# Mutating a minibinder against the arginine repressor

The target is the arginine repressor from Bacillota.

Target sequence: MKKEKRLDLILTAIQENNFNKKQQIVDYMMRHFGVYYSLTTISRDLQELDVYKIPVENNKYIYKKMNKNKQLDARKHLEAYRDEILKITIIKNYVLIKTSPGFAQSIGYYIDQLQIKEIIGTIGGNDALMVLTASSEMAQYVYYQLFHTAVETQN

Starting minibinder: NRLTPDEVRAIAPANVAEMERAGLQLTGGSEVEVDGDDVVFDYFYDPKEDKERVFTFNQNTGEFKPLPIN

Co-folded model of the target and the binder:
């Protein structure tokens, strides 16, 4: 099977089902298309398709393809995750973001999609995300950029 | 950790009054820990420039200064 057709079938499967484990995708492809995939092949394909686990309810995730207009959508998604951000502290040149269990990688993904140039990089675990900047002043600027909505003009 | 304008004013009334005399309009704030200190970001609208001006107030040291925004 050609790679392009394989990717199209996987994407179709994910869009029609609420999978939260890679083995579920492997099993679905075998049952519905008669095609065997290894977990390694599925993992590579999901990365190429920009498919990530995304929260849909408290403590529940599904695999979903990200929108191509990622910068505009990233701001909306970051706002939707606001209740899962438990604490933000600034330590030297880092912004430390403590999250509900399982949300750090998703929040980090959307932060990266904003393409804020003052962010050197992010490292996420299960419930904590570190945002690296060049200085304490840049960390404070990045905090402002990430978590403050623009001031409304006076009406 | 968002703060209302009244909460920001209660924290740093003299600094807010000075900015208001300069023509800025307090719109709110945000409280965040910075290197162990309690820091308040004060958000002002500047009607002359039609833009936001942001200051930080360190509640532990009393320092009040503009955020370095390009």
């Amino acid at each position: 099977m050609k790679k392009e057709k394989r990717l199209d079938l996987i994407l179709t499967a994910i869009q029609e089902n609420n999978f939260n484990k890679k083995q579920q995708i492997v099993d679905y492809m075998m049952r519905h298309f008669g095609v065997y995939y290894s977990l390694t092949t599925i993992s590579r394909d999901l990365q190429e398709l920009d498919v990530y686990k995304i929260p849909v309810e408290n403590n529940k995730y599904i695999y979903k393809k990200m929108n191509k207009n990622k910068q505009l959508d990233a701001r909306k998604h970051l706002e939707a995750y606001r209740d899962e951000i438990l604490k933000i502290t600034i330590i030297k040149n880092y912004v430390l973001i403590k999250t509900s269990p399982g949300f750090a990688q998703s929040i980090g993904y959307y932060i990266d999609q904003l393409q804020i140039k003052e962010i050197i990089g992010t490292i996420g675990g299960n419930d904590a995300l570190m945002v690296l900047t060049a200085s304490s002043e840049m960390a404070q600027y990045v905090y402002y950029q990430l978590f403050h909505t623009a001031v409304e003009t006076q009406n | 950790n968002r703060l209302t304008p009244d909460e920001v004013r209660a924290i740093a009334p003299a600094n807010v009054a000075e900015m208001e005399r300069a023509g800025l309009q307090l719109t709110g704030g945000s409280e965040v820990e910075v290197d162990g200190d309690d820091v308040v970001f004060d958000y002002f609208y500047d009607p002359k420039e039609d833009k936001e001006r942001v200051f930080t107030f360190n509640q532990n040291t009393g320092e009040f200064k503009p955020l370095p925004i390009n």

All structures and binding outcomes described here are computed, and none has been measured.

## Step 1. Y45→F + P68→K

What does Y45→F + P68→K do to the starting binder?

Predicted binding is essentially unchanged. Y45, in the binder's third strand, only grazes target V151, and F45 has no lasting contact. In the binder's tail loop, K68 rests against target E137 as proline did. The parent sequence, meaning the best design so far, remains the starting one.

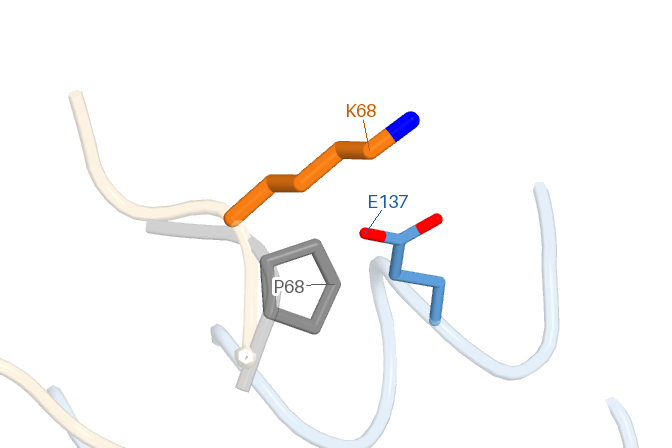
P68→K beside target E137, with the old side chain gray, the new one orange and the target blue. These views use one predicted model apiece and draw its polar contacts as dashes; the text follows the consensus of the predictions, so the two can differ.

## Step 2. S30→F + V34→A

How does the binder's second strand respond to S30→F + V34→A?

Predicted affinity falls sharply, and the pair is dropped. In the parent sequence, S30 hydrogen-bonds to target Y143 and V34 lies against target I90. The variant cannot be placed reliably, so a lost hydrogen bond, crowding by phenylalanine and reduced hydrophobic contact all remain possible causes.

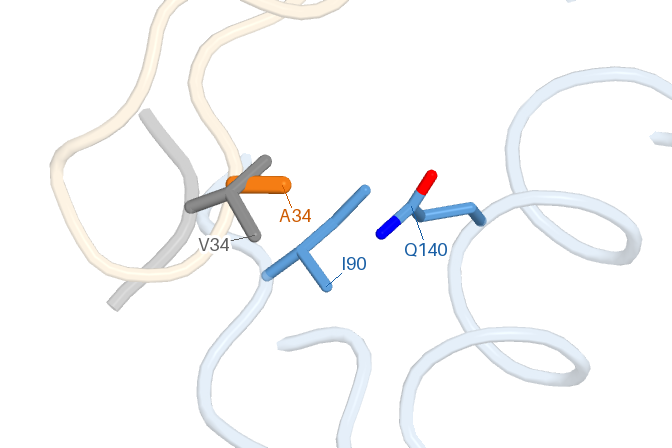
V34→A with target I90 and Q140.

## Step 3. Y43→R

What follows from Y43→R in the third strand?

The mutation is predicted to weaken binding and is discarded. Y43 lies against target Y144 and H148, whereas arginine keeps only Y144. Target H148 also trades its hydrogen bond with binder E52 for one with binder S30. A flat ring probably suits these aromatic neighbors better than a flexible, charged chain.

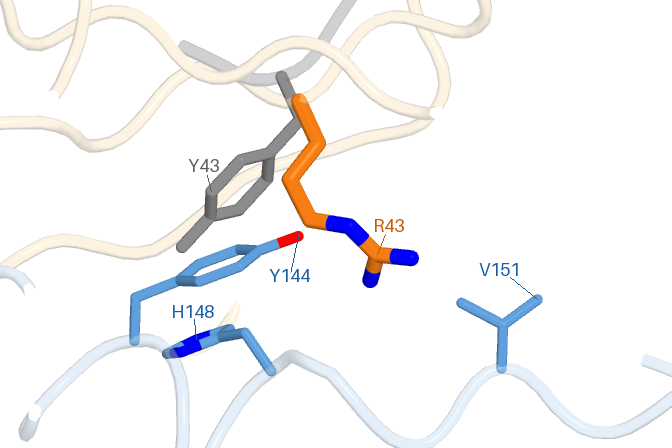
Y43→R with target Y144, H148 and V151.

## Step 4. F41→I

How does F41→I, on the same strand, fare?

The modelled interface deteriorates, so F41 stays. Its ring spans Q140, Y143 and Y144 on the target helix, while isoleucine reaches only Y143. Binder S30 also loses its hydrogen bond to target Y143, and binder L67 its contact with target Y144. Hydrophobicity without the ring's reach appears insufficient.

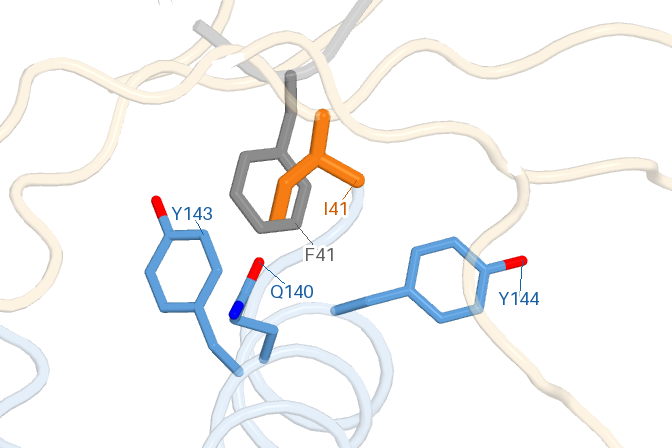
F41→I with target Q140, Y143 and Y144.

## Step 5. E31→F + E33→L

What happens when E31→F + E33→L makes the second strand more hydrophobic?

Predicted affinity holds about level, and the parent sequence stands. Either residue at 31 only brushes target Y143. Like E33, L33 touches target T89 and forms a backbone hydrogen bond with target I90. Such strand pairing uses main-chain atoms, which may explain the tolerance.

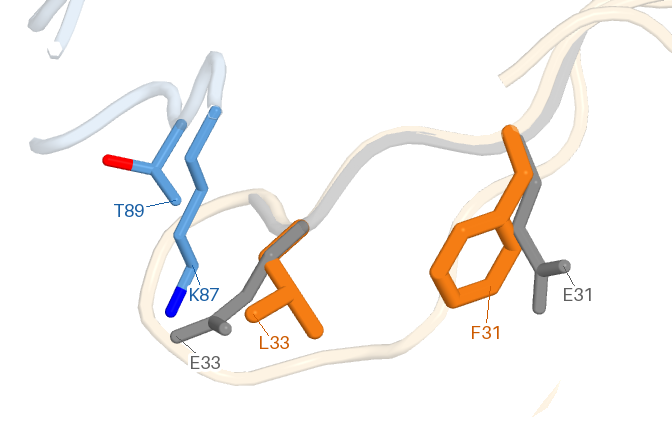
E31→F + E33→L with target K87 and T89.

## Step 6. E31→S

What is the effect of E31→S alone?

Predicted binding is improved, and S31 enters the parent sequence. Serine, like glutamate, makes only glancing contact with target Y143. The mutation removes a charge and shortens a second-strand side chain, but the contacts do not explain the gain.

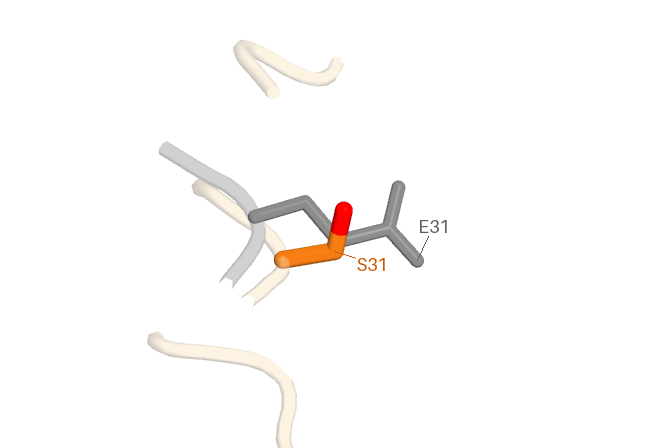
E31→S, with no target residue near enough to draw.

## Step 7. R2→T + E52→F

Where does R2→T + E52→F take the design?

The pair is computed to be strongly unfavorable and is set aside, with no trustworthy model of its complex. R2, in the first strand, sits near the like-charged target R82. E52, in the fourth, hydrogen-bonds to target Y144 and H148. Phenylalanine cannot make those bonds, a plausible cause, although neither mutation is tested alone.

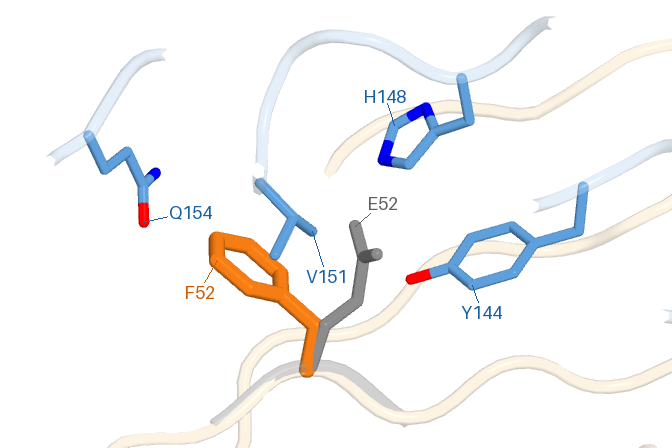
E52→F laid onto the parent sequence's pose, with target Y144, H148, V151 and Q154.

## Step 8. V32→M + V34→L

What comes of enlarging two second-strand residues with V32→M + V34→L?

Predicted binding is reduced, so both valines stay. V32 touches target I88, I90 and Y143, and methionine loses I88. L34 keeps target I90 and adds Q140, while binder E33 gains a salt bridge to target K87. Those additions may not make up for losing β-branched side chains, which favor strands.

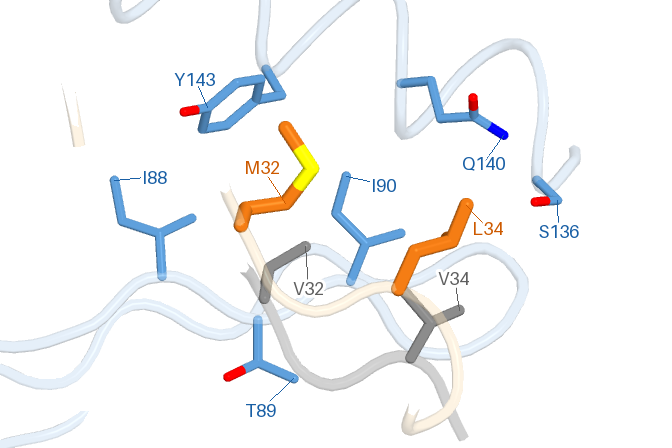
V32→M + V34→L with target residues including I88, I90, Q140 and Y143.

## Step 9. P68→H

How does the tail loop take P68→H?

Predicted affinity falls steeply, and proline is retained. P68 leans on target E137, while the histidine variant has no dependable bound position. Lysine was tolerated here in step 1, so losing proline's rigidity is not a sufficient explanation, and the contacts offer no other.

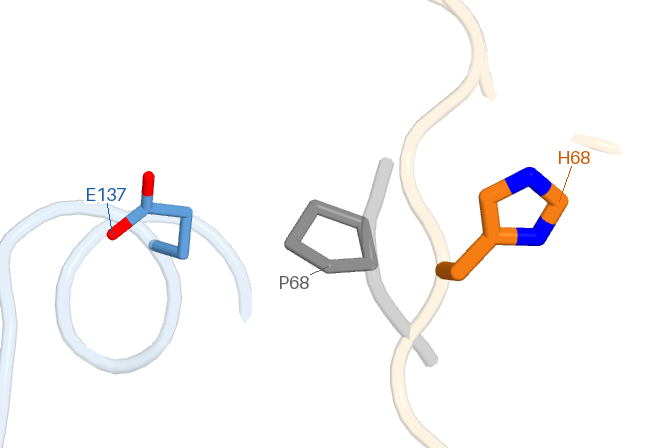
P68→H laid onto the parent sequence's pose, beside target E137.

## Step 10. F41→P + E52→K

What does F41→P + E52→K do in the third and fourth strands?

The modelled interface deteriorates severely, leaving the binder's placement uncertain, and neither mutation is kept. Proline removes the ring that covered target Q140, Y143 and Y144, and may distort the strand. Lysine replaces the carboxylate that bonded to target Y144 and H148. Either could be responsible.

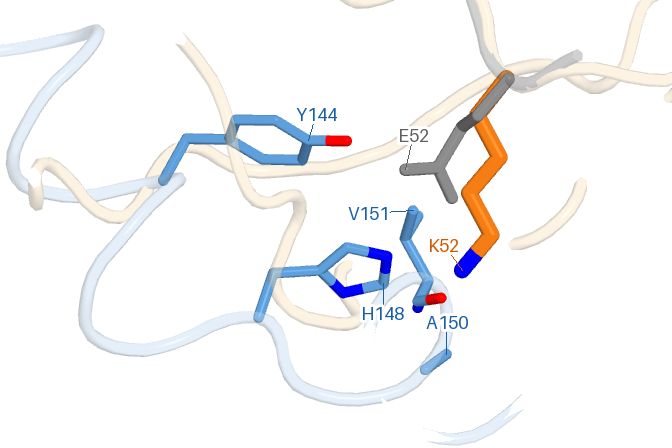
E52→K laid onto the parent sequence's pose, with target Y144, H148, A150 and V151.

## Step 11. L67→F + I69→P

What results from L67→F + I69→P in the tail loop?

Predicted affinity falls, and the parent sequence stands. F67 keeps leucine's contacts with target Q140, Y141 and Y144, but residue 69 moves from target Y141 to E137. Binder P68 loses its contact with target E137, and binder E52 no longer rests against target Y144. A bulkier, stiffer tail may follow the helix less well.

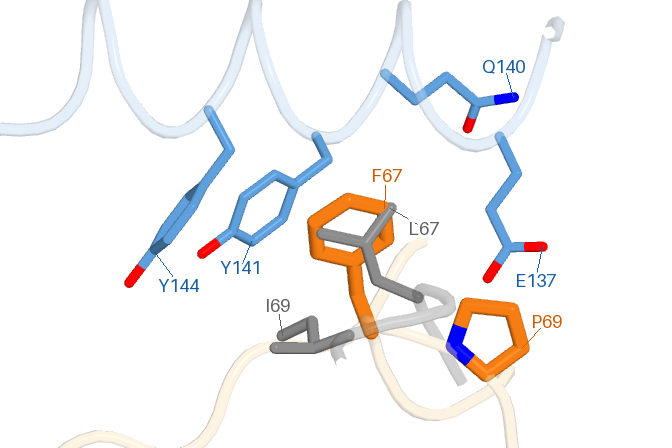
L67→F + I69→P with target E137, Q140, Y141 and Y144.

## Step 12. Y43→F

What happens when Y43→F removes a hydroxyl from the third strand?

Predicted binding is greatly reduced, so tyrosine stays. Y43 sits against target Y144 and H148, whereas the variant cannot be positioned with confidence. Together with step 3, this suggests that both ring and polar tip matter, though no modelled hydrogen bond to the target explains the hydroxyl's role.

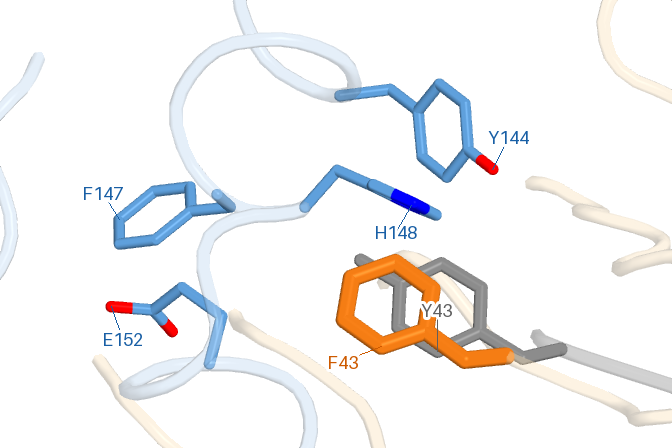
Y43→F with target Y144, F147, H148 and E152.

## Step 13. D42→L + N70→Q

How does D42→L + N70→Q affect the binder?

The pair is computed to be favorable and joins the parent sequence. Neither position 42, in the third strand, nor position 70, at the tail's end, touches the target consistently before or after. Leucine generally suits strands better than aspartate, but the contacts neither explain the gain nor show which mutation supplies it.

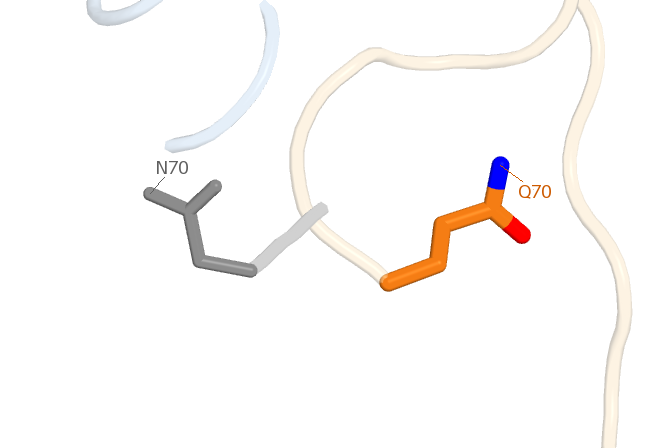
N70→Q with the old binder laid onto the new pose, and no target residue near enough to draw.

## Step 14. V34→I + F41→Y

What does V34→I + F41→Y do in the second and third strands?

Predicted affinity rises, and both mutations are carried forward. I34 stays β-branched and touches target I90 and Q140, as valine did in the parent sequence. Y41 keeps a ring against target Y143 and Y144 and adds a hydrogen bond to the backbone of target Q140. That bond plausibly helps, though isoleucine may contribute too.

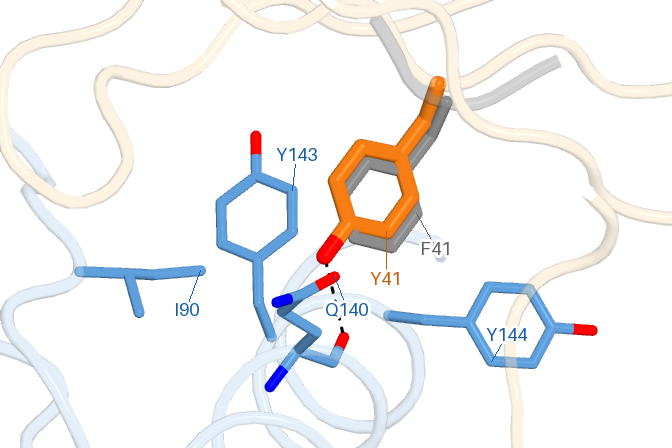
F41→Y with target I90, Q140, Y143 and Y144.

## Step 15. Y41→F + E52→K

How does Y41→F + E52→K compare with the parent sequence?

It is predicted to weaken binding and is not kept. F41 still covers the target helix but loses the bond to Q140. K52 only skims target Y144 and H148, where glutamate formed hydrogen bonds. Both losses may count. The drop is milder than in step 10, which also carried K52, hinting that proline added to the damage there.

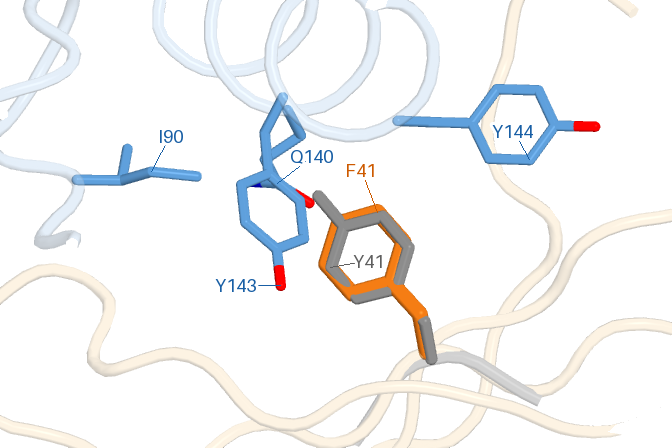
Y41→F with target I90, Q140, Y143 and Y144.

## Step 16. R2→Y

What is the effect of R2→Y in the first strand?

Predicted binding is about unchanged, and R2 stays. Tyrosine removes the positive charge near target R82 but forms no persistent contact of its own. Any repulsion between the arginines therefore seems to cost little.

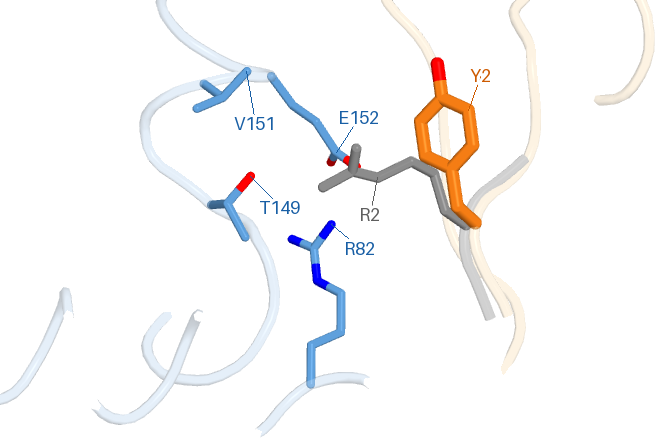
R2→Y with target R82, T149, V151 and E152.

## The resulting design

The best design comes from step 14 and carries E31→S + V34→I + F41→Y + D42→L + N70→Q. Its predicted binding is greatly improved over the start, and its interface is modelled with confidence.

Final sequence: NRLTPDEVRAIAPANVAEMERAGLQLTGGSSVEIDGDDVVYLYFYDPKEDKERVFTFNQNTGEFKPLPIQ

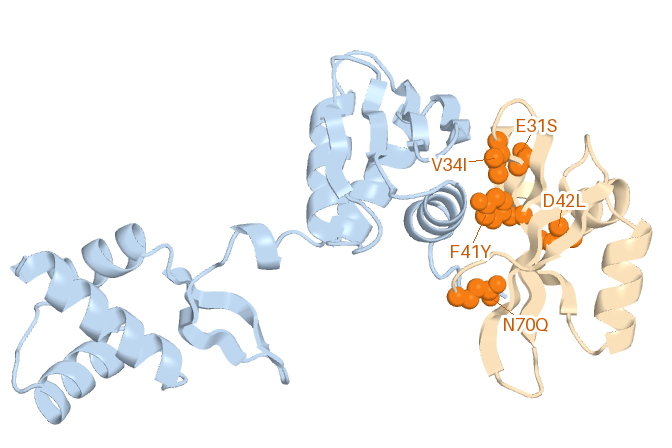
The whole final complex, with the target pale blue, the binder pale orange and side chains that differ from the start as orange spheres.

## What does this target want from a binder?

The predictions favor a binder that pairs with the target strand around I90 and covers the neighboring helix. Binder residues 33 and 35 supply the backbone hydrogen bonds, and β-branched hydrophobic residues, valine at 32 and isoleucine at 34, lie against target I90. Serines at binder positions 30 and 31 hydrogen-bond to target Y143, the latter through its backbone.

Against the target helix and nearby H148, the predictions favor tyrosines at binder positions 41 and 43, along with a hydrogen-bonding glutamate at 52. Nonpolar binder residues V54, L67, P68 and I69 complete the cover, from target E137 to Y144.

They disfavor nonaromatic residues at binder position 41, arginine or phenylalanine at 43, and histidine at 68. Paired mutations that replace E52, remove β-branching at 34, or put phenylalanine at 67 with proline at 69 are also computed to be unfavorable, though the share of each mutation is unresolved.